The target is an ankyrin repeat domain-containing protein from Actinomycetes.

Target sequence: MTDSDLSVLRERADKGDKDAVGELIELAAELGDMDELRCLSDGGNVTATDLLIEMAGERGDLGELRRLSDAGNVTATDQLIELATEYGDLGELRRLADKGNATAAEQLAELTAE

Starting minibinder sequence: SKYPSLREIKEKAYELAFKYKGELTVVEYYKLKKFARKGVMDFWLAGKLKPSEEEVEKFLKELEKDFKKKVKELKKERKKKKKKKKQ

Folding the sequences together gives this model.
């Protein structure tokens, strides 16, 4: 059923069917299948990467966001800063600021002002 | 109190985006949410991390206008993909 649908779409996508890639992304997003989105993201799919970032943020999965941020993804870095600000996670903001992120440094300074 | 939090602003922006969920595919809805989140973060930074309630209300009204435009763009892209299928 669901596994069968993903398997068929994955097979078509592997053969270069761009409609199947789009359908696979839609189904993976609907099911919340982070593993499928990650696989597509690792293969360079920009839409899958953006979805992975948004879904990780909704789930509070800082590990996933941190992984993508460390690999250079600006969108993941921005979301990581947003979540760290929301949670008051000064350690995460300091880590990003130490790496040269001006936005994280600005957020850190504001949250620690007395 | 006087300064709405980033989380509060983001939650309100997502509530506005949710109104369009039924008109969009799952992928398009996430694209709208990403658009909303970027708009919120840009607004938050422009307000020097302390936007007033009045500034937030104005921002949210403008954001909703931008959502209508963005939703039309997403639907146009959907129609183009259907026409382009294998020409």
């Amino acid at each position: 059923m669901t596994d069968s649908d993903l398997s068929v779409l994955r097979e078509r996508a592997d053969k270069g069917d761009k409609d199947a890639v789009g359908e696979l992304i839609e189904l993976a997003a609907e099911l919340g299948d982070m593993d499928e989105l990650r696989c597509l993201s690792d293969g360079g799919n920009v839409t899958a990467t953006d979805l992975l970032i948004e879904m990780a943020g909704e789930r509070g999965d800082l590990g996933e966001l941190r992984r993508l941020s460390d690999a250079g993804n600006v969108t993941a870095t921005d979301q990581l800063i947003e979540l760290a600000t929301e949670y008051g996670d000064l350690g995460e903001l300091r880590r990003l600021a130490d790496k040269g992120n001006a936005t994280a440094a600005e957020q850190l300074a504001e949250l620690t002002a007395e | 109190s006087k300064y709405p939090s980033l989380r509060e602003i983001k939650e309100k922006a997502y509530e506005l985006a949710f109104k369009y969920k039924g008109e969009l595919t799952v992928v398009e809805y996430y694209k709208l949410k990403k658009f909303a989140r970027k708009g919120v973060m840009d607004f938050w930074l422009a307000g020097k991390l302390k936007p007033s309630e009045e500034e937030v209300e104005k921002f949210l009204k403008e954001l909703e206008k931008d959502f209508k435009k963005k939703v039309k763009e997403l639907k146009k892209e959907r129609k183009k993909k259907k026409k382009k299928k294998k020409q």

Every structure and binding verdict here comes from a computed prediction, not a measurement.

## Variant 1: V27R, R37Y

Both substitutions fall in the binder's helix 2. V27 rests against target I25 and E26, with a backbone hydrogen bond to E26, while R37 forms salt bridges with target E54 and E82 and a hydrogen bond to Q79.

The variant badly underperforms the starting design in silico and is dropped. It has no reliable placement on the target, so new contacts cannot be read. Arginine may be too large for the valine's site, and tyrosine cannot balance the target's acidic charges.

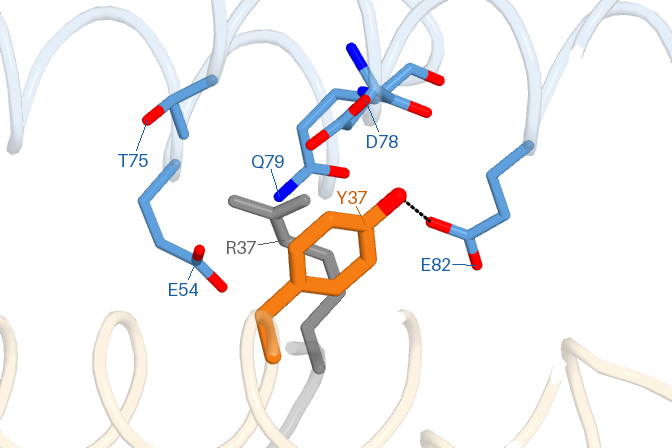
R37Y, with the old side chain in gray, the new one in orange, and target residues including E54, Q79 and E82 in blue. Each close-up shows one of several predicted models, with close polar atoms joined by dashes; the text follows the consensus of the predictions, so the two can differ.

## Variant 2: V26T, K34A

At the start of helix 2, binder V26 touches target A29 and E30 and hydrogen-bonds through its backbone to E26. Farther along, binder K34 lies against target E54 and forms a salt bridge with D50.

The pair is predicted to improve binding, and this becomes the running best. T26 keeps the valine's contacts, while A34 touches only target E54, so the D50 salt bridge appears dispensable. The contacts do not explain the gain, though threonine may suit its acidic surroundings by adding a hydroxyl to a valine-like shape.

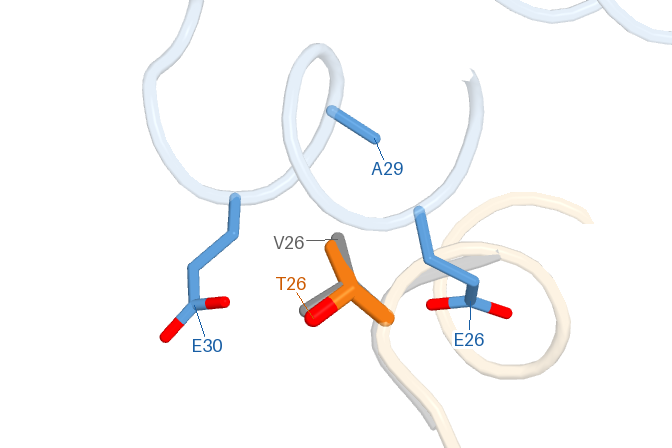
V26T beside target E26, A29 and E30.

## Variant 3: T25H, V27F

Binder T25, in the loop before helix 2, hydrogen-bonds to target E26. Nearby, binder V27 sits against target I25 and E26.

These substitutions are expected to hurt severely, and neither is kept. The model cannot settle on a bound arrangement. A phenyl ring may crowd the valine's site, as suspected for arginine, but the histidine could also contribute.

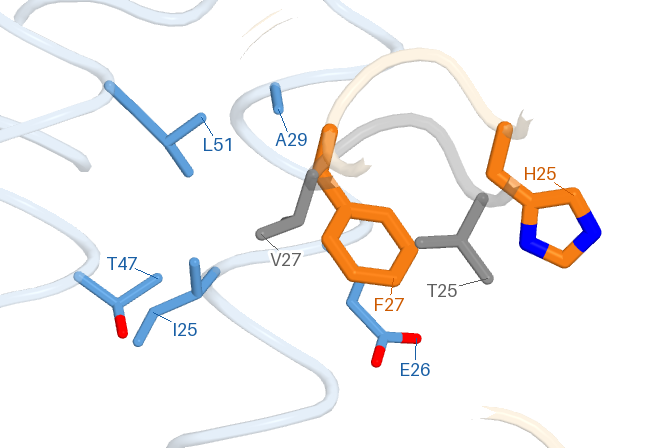
V27F and T25H with target I25, E26, A29, T47 and L51.

## Variant 4: Y3L, D42A

Binder Y3 lies in the N-terminal loop and D42 in helix 2. Neither makes lasting contact with the target.

Predicted binding is essentially unchanged, so variant 2 remains the running best. The new side chains also stay off the target, which probably explains the tolerance. Binder W44 loses a hydrogen bond to target Q107 at no evident cost.

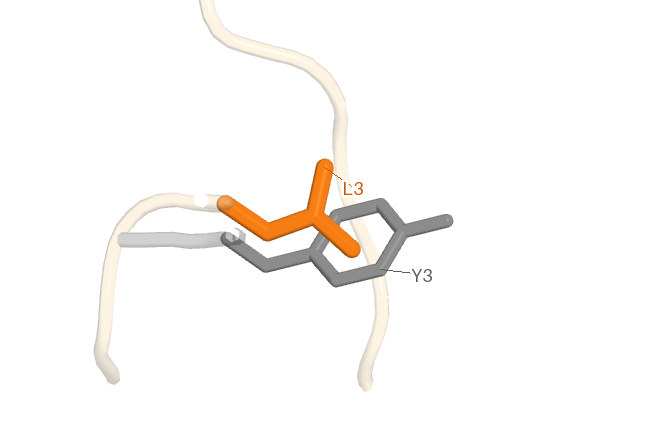
Y3L, with no target residue near enough to be drawn.

## Variant 5: K10A, R37M, K48E, K85E

Binder K10 in helix 1 forms a salt bridge with target E86, as R37 does with target E54 and E82, and K85 in helix 3 with target D19. The binder's loop residue K48 only grazes target E110.

The set is predicted to impair binding greatly and is discarded. No trustworthy complex emerges. Every substitution removes a positive charge, and the glutamates add negative ones, so a poorer electrostatic match to this acidic target is the likely cause. No single position can be blamed.

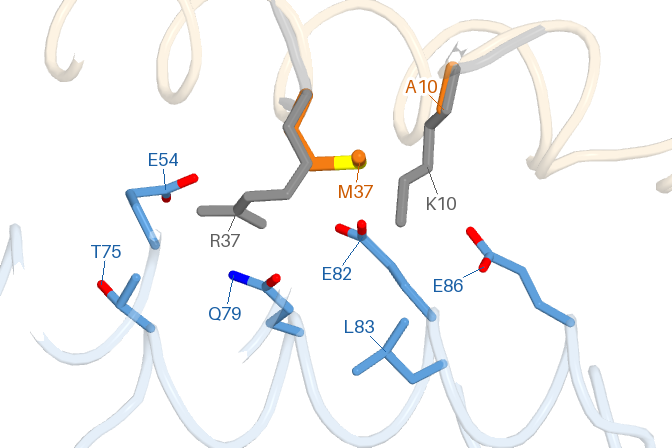
R37M and K10A, laid onto the earlier design's pose, near target E54, Q79, E82 and E86.

## Variant 6: K33Y, A34Y

In the middle of helix 2, binder K33 pairs its charge with target E58, and binder A34 touches target E54.

In silico, the variant underperforms by a wide margin, leaving the running best in place. Both tyrosines contact target E54, and Y34 also reaches target T75, but the E58 salt bridge is gone and binder L45 leaves target T103. Adjacent bulky rings may shift the helix enough to loosen its far end.

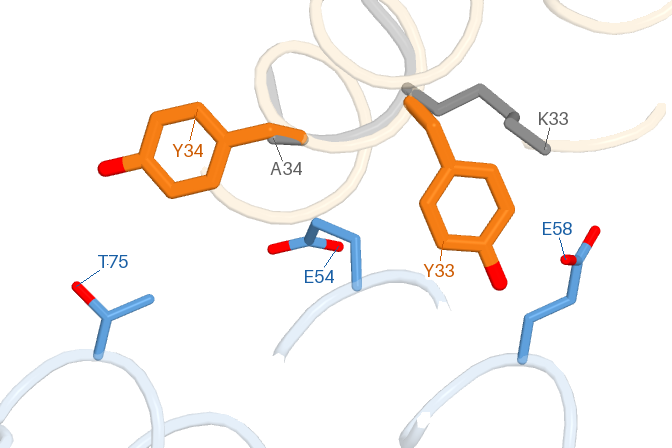
K33Y and A34Y with target E54, E58 and T75.

## Variant 7: V27N, M41Y

Binder V27 nestles against target I25 and E26. Toward the other end of helix 2, M41 leans on target E82.

Together the substitutions are expected to hurt a great deal, and they are not carried forward. N27 keeps the backbone hydrogen bond but loses the valine's packing, while Y41 touches target D78 and E82. Binder L6 also lets go of target T85 and E86, and binder T25 loses its bond to target E26. Polar asparagine is plausibly a poor partner for target I25, although the tyrosine's share is unknown.

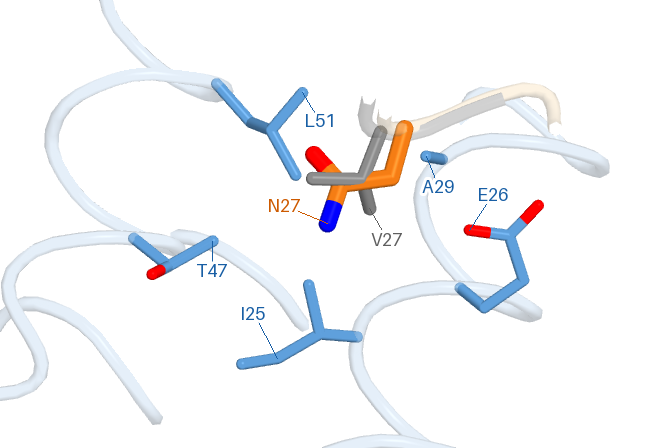
V27N among target I25, E26, A29, T47 and L51.

## Variant 8: V27A, Y30F

Binder V27 covers target I25 and E26, and one helical turn later binder Y30 lies on target L51 and M55.

Trimming these side chains is predicted to impair binding sharply, so variant 2 stands. A27 retains the backbone bond and touches target L51, but no longer packs against I25 or E26. F30 contacts target A29, L51 and M55, and binder W44 loses its bond to target Q107. Alanine may be too small for its site, and phenylalanine lacks the hydroxyl that lets Y30 bond to target E58 in the starting design.

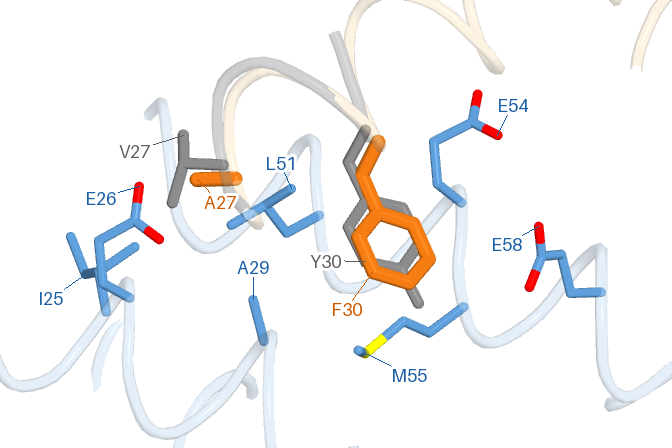
Y30F and V27A with target residues including I25, E26, L51 and M55.

## Variant 9: Y30V, L49T

The ring of binder Y30 spans target L51 and M55. Binder L49, in the loop after helix 2, touches target Q107 and E110.

This variant underperforms the running best in silico and is set aside. V30 contacts target L51 and E54 but misses M55, and T49 retains only target E110. Both smaller side chains probably cover too little surface.

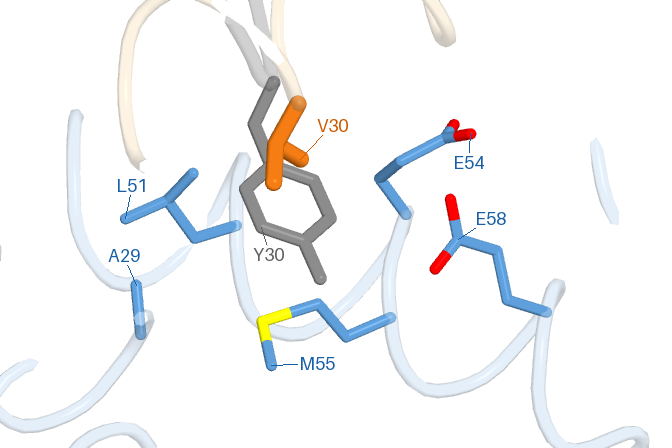
V30 replacing tyrosine (Y30V) near target L51, E54, M55 and E58.

## Variant 10: Y30W, A34P

Along helix 2, binder Y30 meets target L51 and M55, and binder A34 meets target E54.

The substitutions are expected to hurt badly, and the running best holds. W30 spreads over target L51, E54, M55 and E58, and P34 still touches target E54, but binder T26 loses its backbone bond to target E26. Proline lacks the amide hydrogen a helix needs and may distort this one, or the larger ring may displace it.

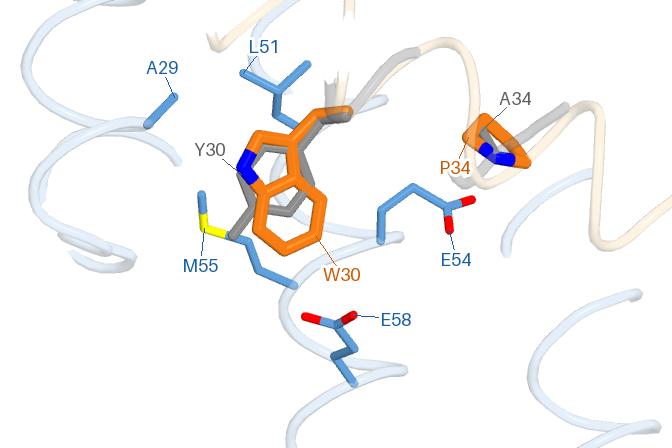
Y30W and A34P with target A29, L51, E54, M55 and E58.

## Variant 11: M41W, K86N

Binder M41 in helix 2 touches only target E82. K86, at the end of the binder's helix 3, has no consistent partner on the target.

The variant outperforms variant 2 in silico and takes over as the running best. W41 lies across target I81, E82, T85 and Q107, while N86 stays out of contact. Tryptophan's broad ring, covering surface that methionine leaves open, is the likelier source of the gain, though it is not tested alone.

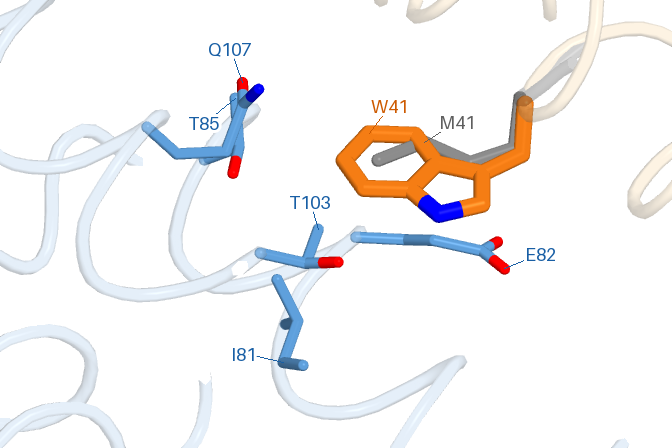
M41W with target I81, E82, T85, T103 and Q107.

## Variant 12: T26V, Y30E, W41M, L49A

In helix 2, binder T26 engages target E26, A29 and E30. Binder Y30 rests on target L51 and M55 and again hydrogen-bonds to E58, while binder W41 covers target I81, E82, T85 and Q107. In the following loop, L49 touches target Q107 and E110.

The combination is predicted to impair binding severely, so variant 11 stays. The binder's new E30 keeps contact with target L51 but sits near target E54 and E58, where repulsion is likely. M41 reaches only target E82, and A49 scarcely meets the target. Binder positions 25 to 27 all lose their hydrogen bonds to target E26. Gains elsewhere, including a salt bridge from binder K10 to target E82, apparently cannot compensate.

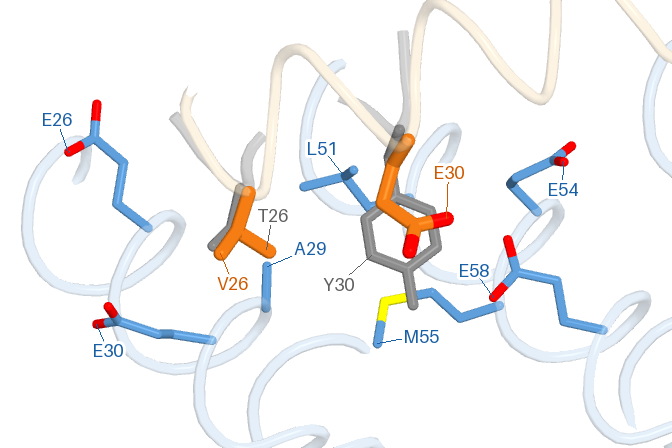
Y30E and T26V with target residues including E26, L51, E54 and E58.

## Variant 13: T25L, L49Q, K50P, K79E

In the loops flanking helix 2, binder T25 hydrogen-bonds to target E26, L49 touches target Q107 and E110, and K50 brushes target E110. Binder K79 in helix 3 makes no stable contact.

These substitutions are expected to help, and all enter the running best. Q49 hydrogen-bonds to target Q107 while still touching E110, and binder L45 gains contact with Q107. L25 only skims target E26, but binder T26 adds a hydrogen bond to it. Binder V27 loses a contact with target L51, and P50 and E79 stay off the target. Glutamine may suit this polar edge better than leucine, and proline may stiffen the loop, but their effects cannot be separated from the rest.

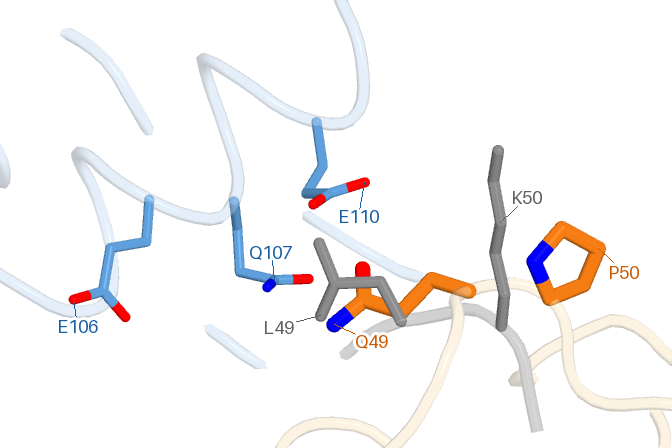
L49Q and K50P near target E106, Q107 and E110.

## Variant 14: K81A, K85Q

Both lysines belong to the binder's helix 3. K81 has no regular target contact, whereas K85 forms a salt bridge with target D19.

The variant performs about the same in silico and is not adopted. Q85 still touches target D19 without the charge pairing, and A81 remains unengaged. A salt bridge so near the chain's end probably contributes little.

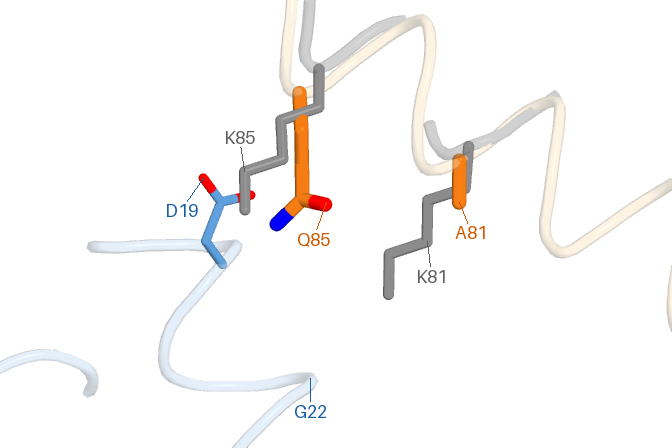
K85Q and K81A with target D19 and G22.

## Variant 15: K33R, S52T

Binder K33 in helix 2 forms a salt bridge with target E58. The binder's loop residue S52 lies outside the interface.

The pair is expected neither to help nor to hurt appreciably, so variant 13 remains the running best. R33 touches target E54 and E58, with its salt bridge now to E54, and T52 stays clear. Binder R7 gains a salt bridge to target E86 and binder Y30 a hydrogen bond to target E58, while K85 loses its bridge to target D19. Either positive side chain seems to serve at position 33.

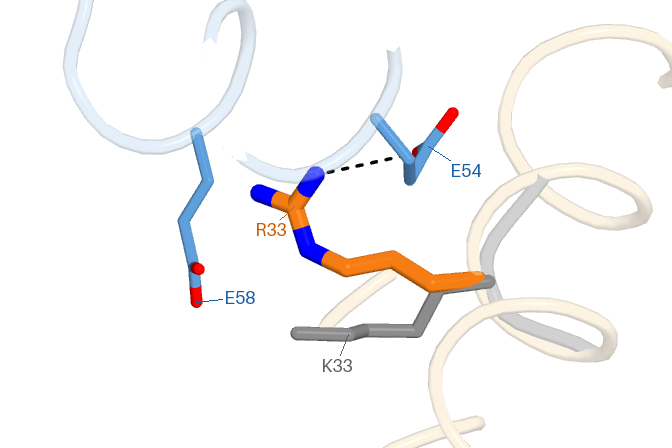
K33R beside target E54 and E58.

## Variant 16: Y30Q, L45Y

Binder Y30 sits on target L51 and M55, and L45, late in helix 2, sits on target T103 and Q107.

This variant underperforms drastically in silico and is rejected. Its position on the target is too uncertain to assign contacts. Glutamine probably cannot replace an aromatic ring on that hydrophobic patch, and tyrosine may be too bulky at position 45.

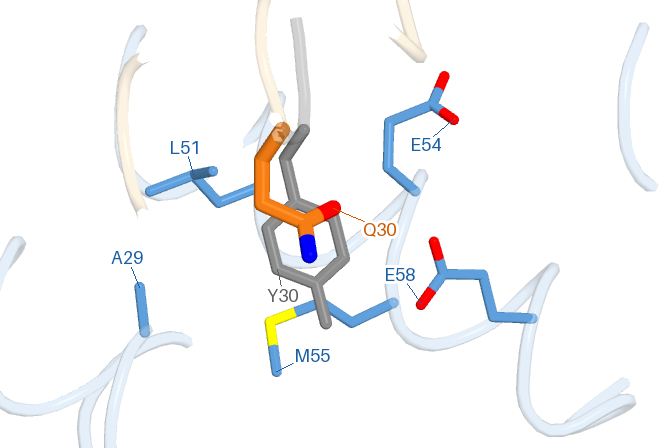
Y30Q with target A29, L51, E54, M55 and E58.

## Variant 17: L6A, R37K, L45H, K85R

Binder L6 in helix 1 touches target T85 and E86. In helix 2, R37 bridges target E54 and E82, and L45 contacts target T103 and Q107. In helix 3, K85 pairs with target D19.

The substitutions are predicted to impair binding heavily, and none is kept. K37 holds the salt bridge to target E54 and hydrogen-bonds to Q79, but loses E82. A6 leaves the target, H45 hardly reaches it, and R85 touches target D19 without a salt bridge. Binder W41 also slips off target T85 and Q107 toward T103. Lysine may be unable to span the glutamates as arginine's broad tip does, though the lost packing could matter as much.

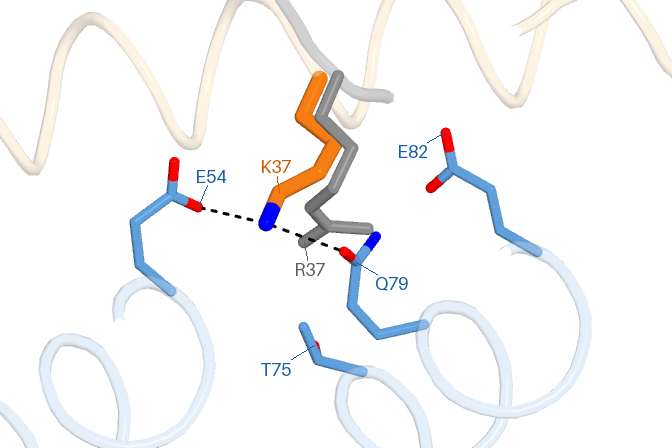
R37K with target E54, T75, Q79 and E82.

## The overall best design

Variant 13 is the overall best and far outperforms the starting design in silico, with a confidently predicted interface. It carries T25L, V26T, K34A, M41W, L49Q, K50P, K79E and K86N.

Final sequence: SKYPSLREIKEKAYELAFKYKGELLTVEYYKLKAFARKGVWDFWLAGKQPPSEEEVEKFLKELEKDFKKKVKELKKEREKKKKKKNQ

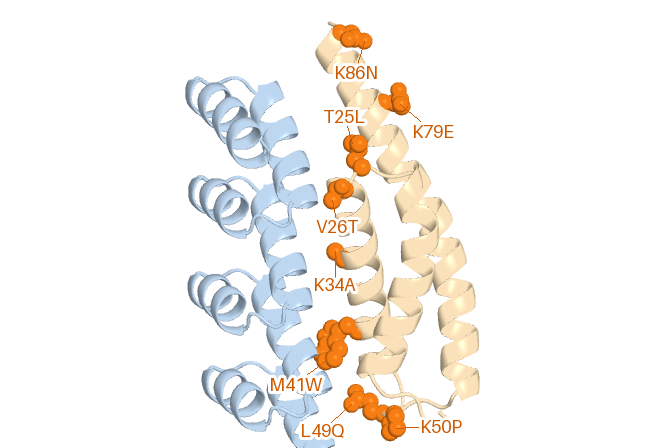
The whole final complex, with the target in pale blue, the binder in pale orange, and side chains that differ from the start as orange spheres.

## What this target wants from a binder

The predictions favor a helix that covers small hydrophobic patches and offers positive charge to the glutamates around them. Because the substitutions come in groups, each positional preference is an inference.

The binder's helix 2 carries most of the interface. The favored design has threonine at 26 to hydrogen-bond with target E26, a compact valine at 27 against target I25, and tyrosine at 30 over target L51 and M55. Lysine or arginine serves at 33 near target E58, beside a small alanine at 34, and arginine at 37 links target E54 and E82. Tryptophan at 41 covers target I81, E82, T85 and Q107, with leucine at 45 against target T103. On the flanks, binder L6 and K10 supply packing and charge around target E86, and a polar glutamine at 49 meets target Q107.

The predictions tolerate the changes tried at binder positions 3, 42, 52 and 81, and the loss of salt bridges to target D19 and D50. They disfavor designs that replace binder V27, Y30 or R37, crowd positions 33 and 34 with rings, put proline within helix 2, or strip positive charge from the central interface and turn acidic side chains toward the target's glutamates.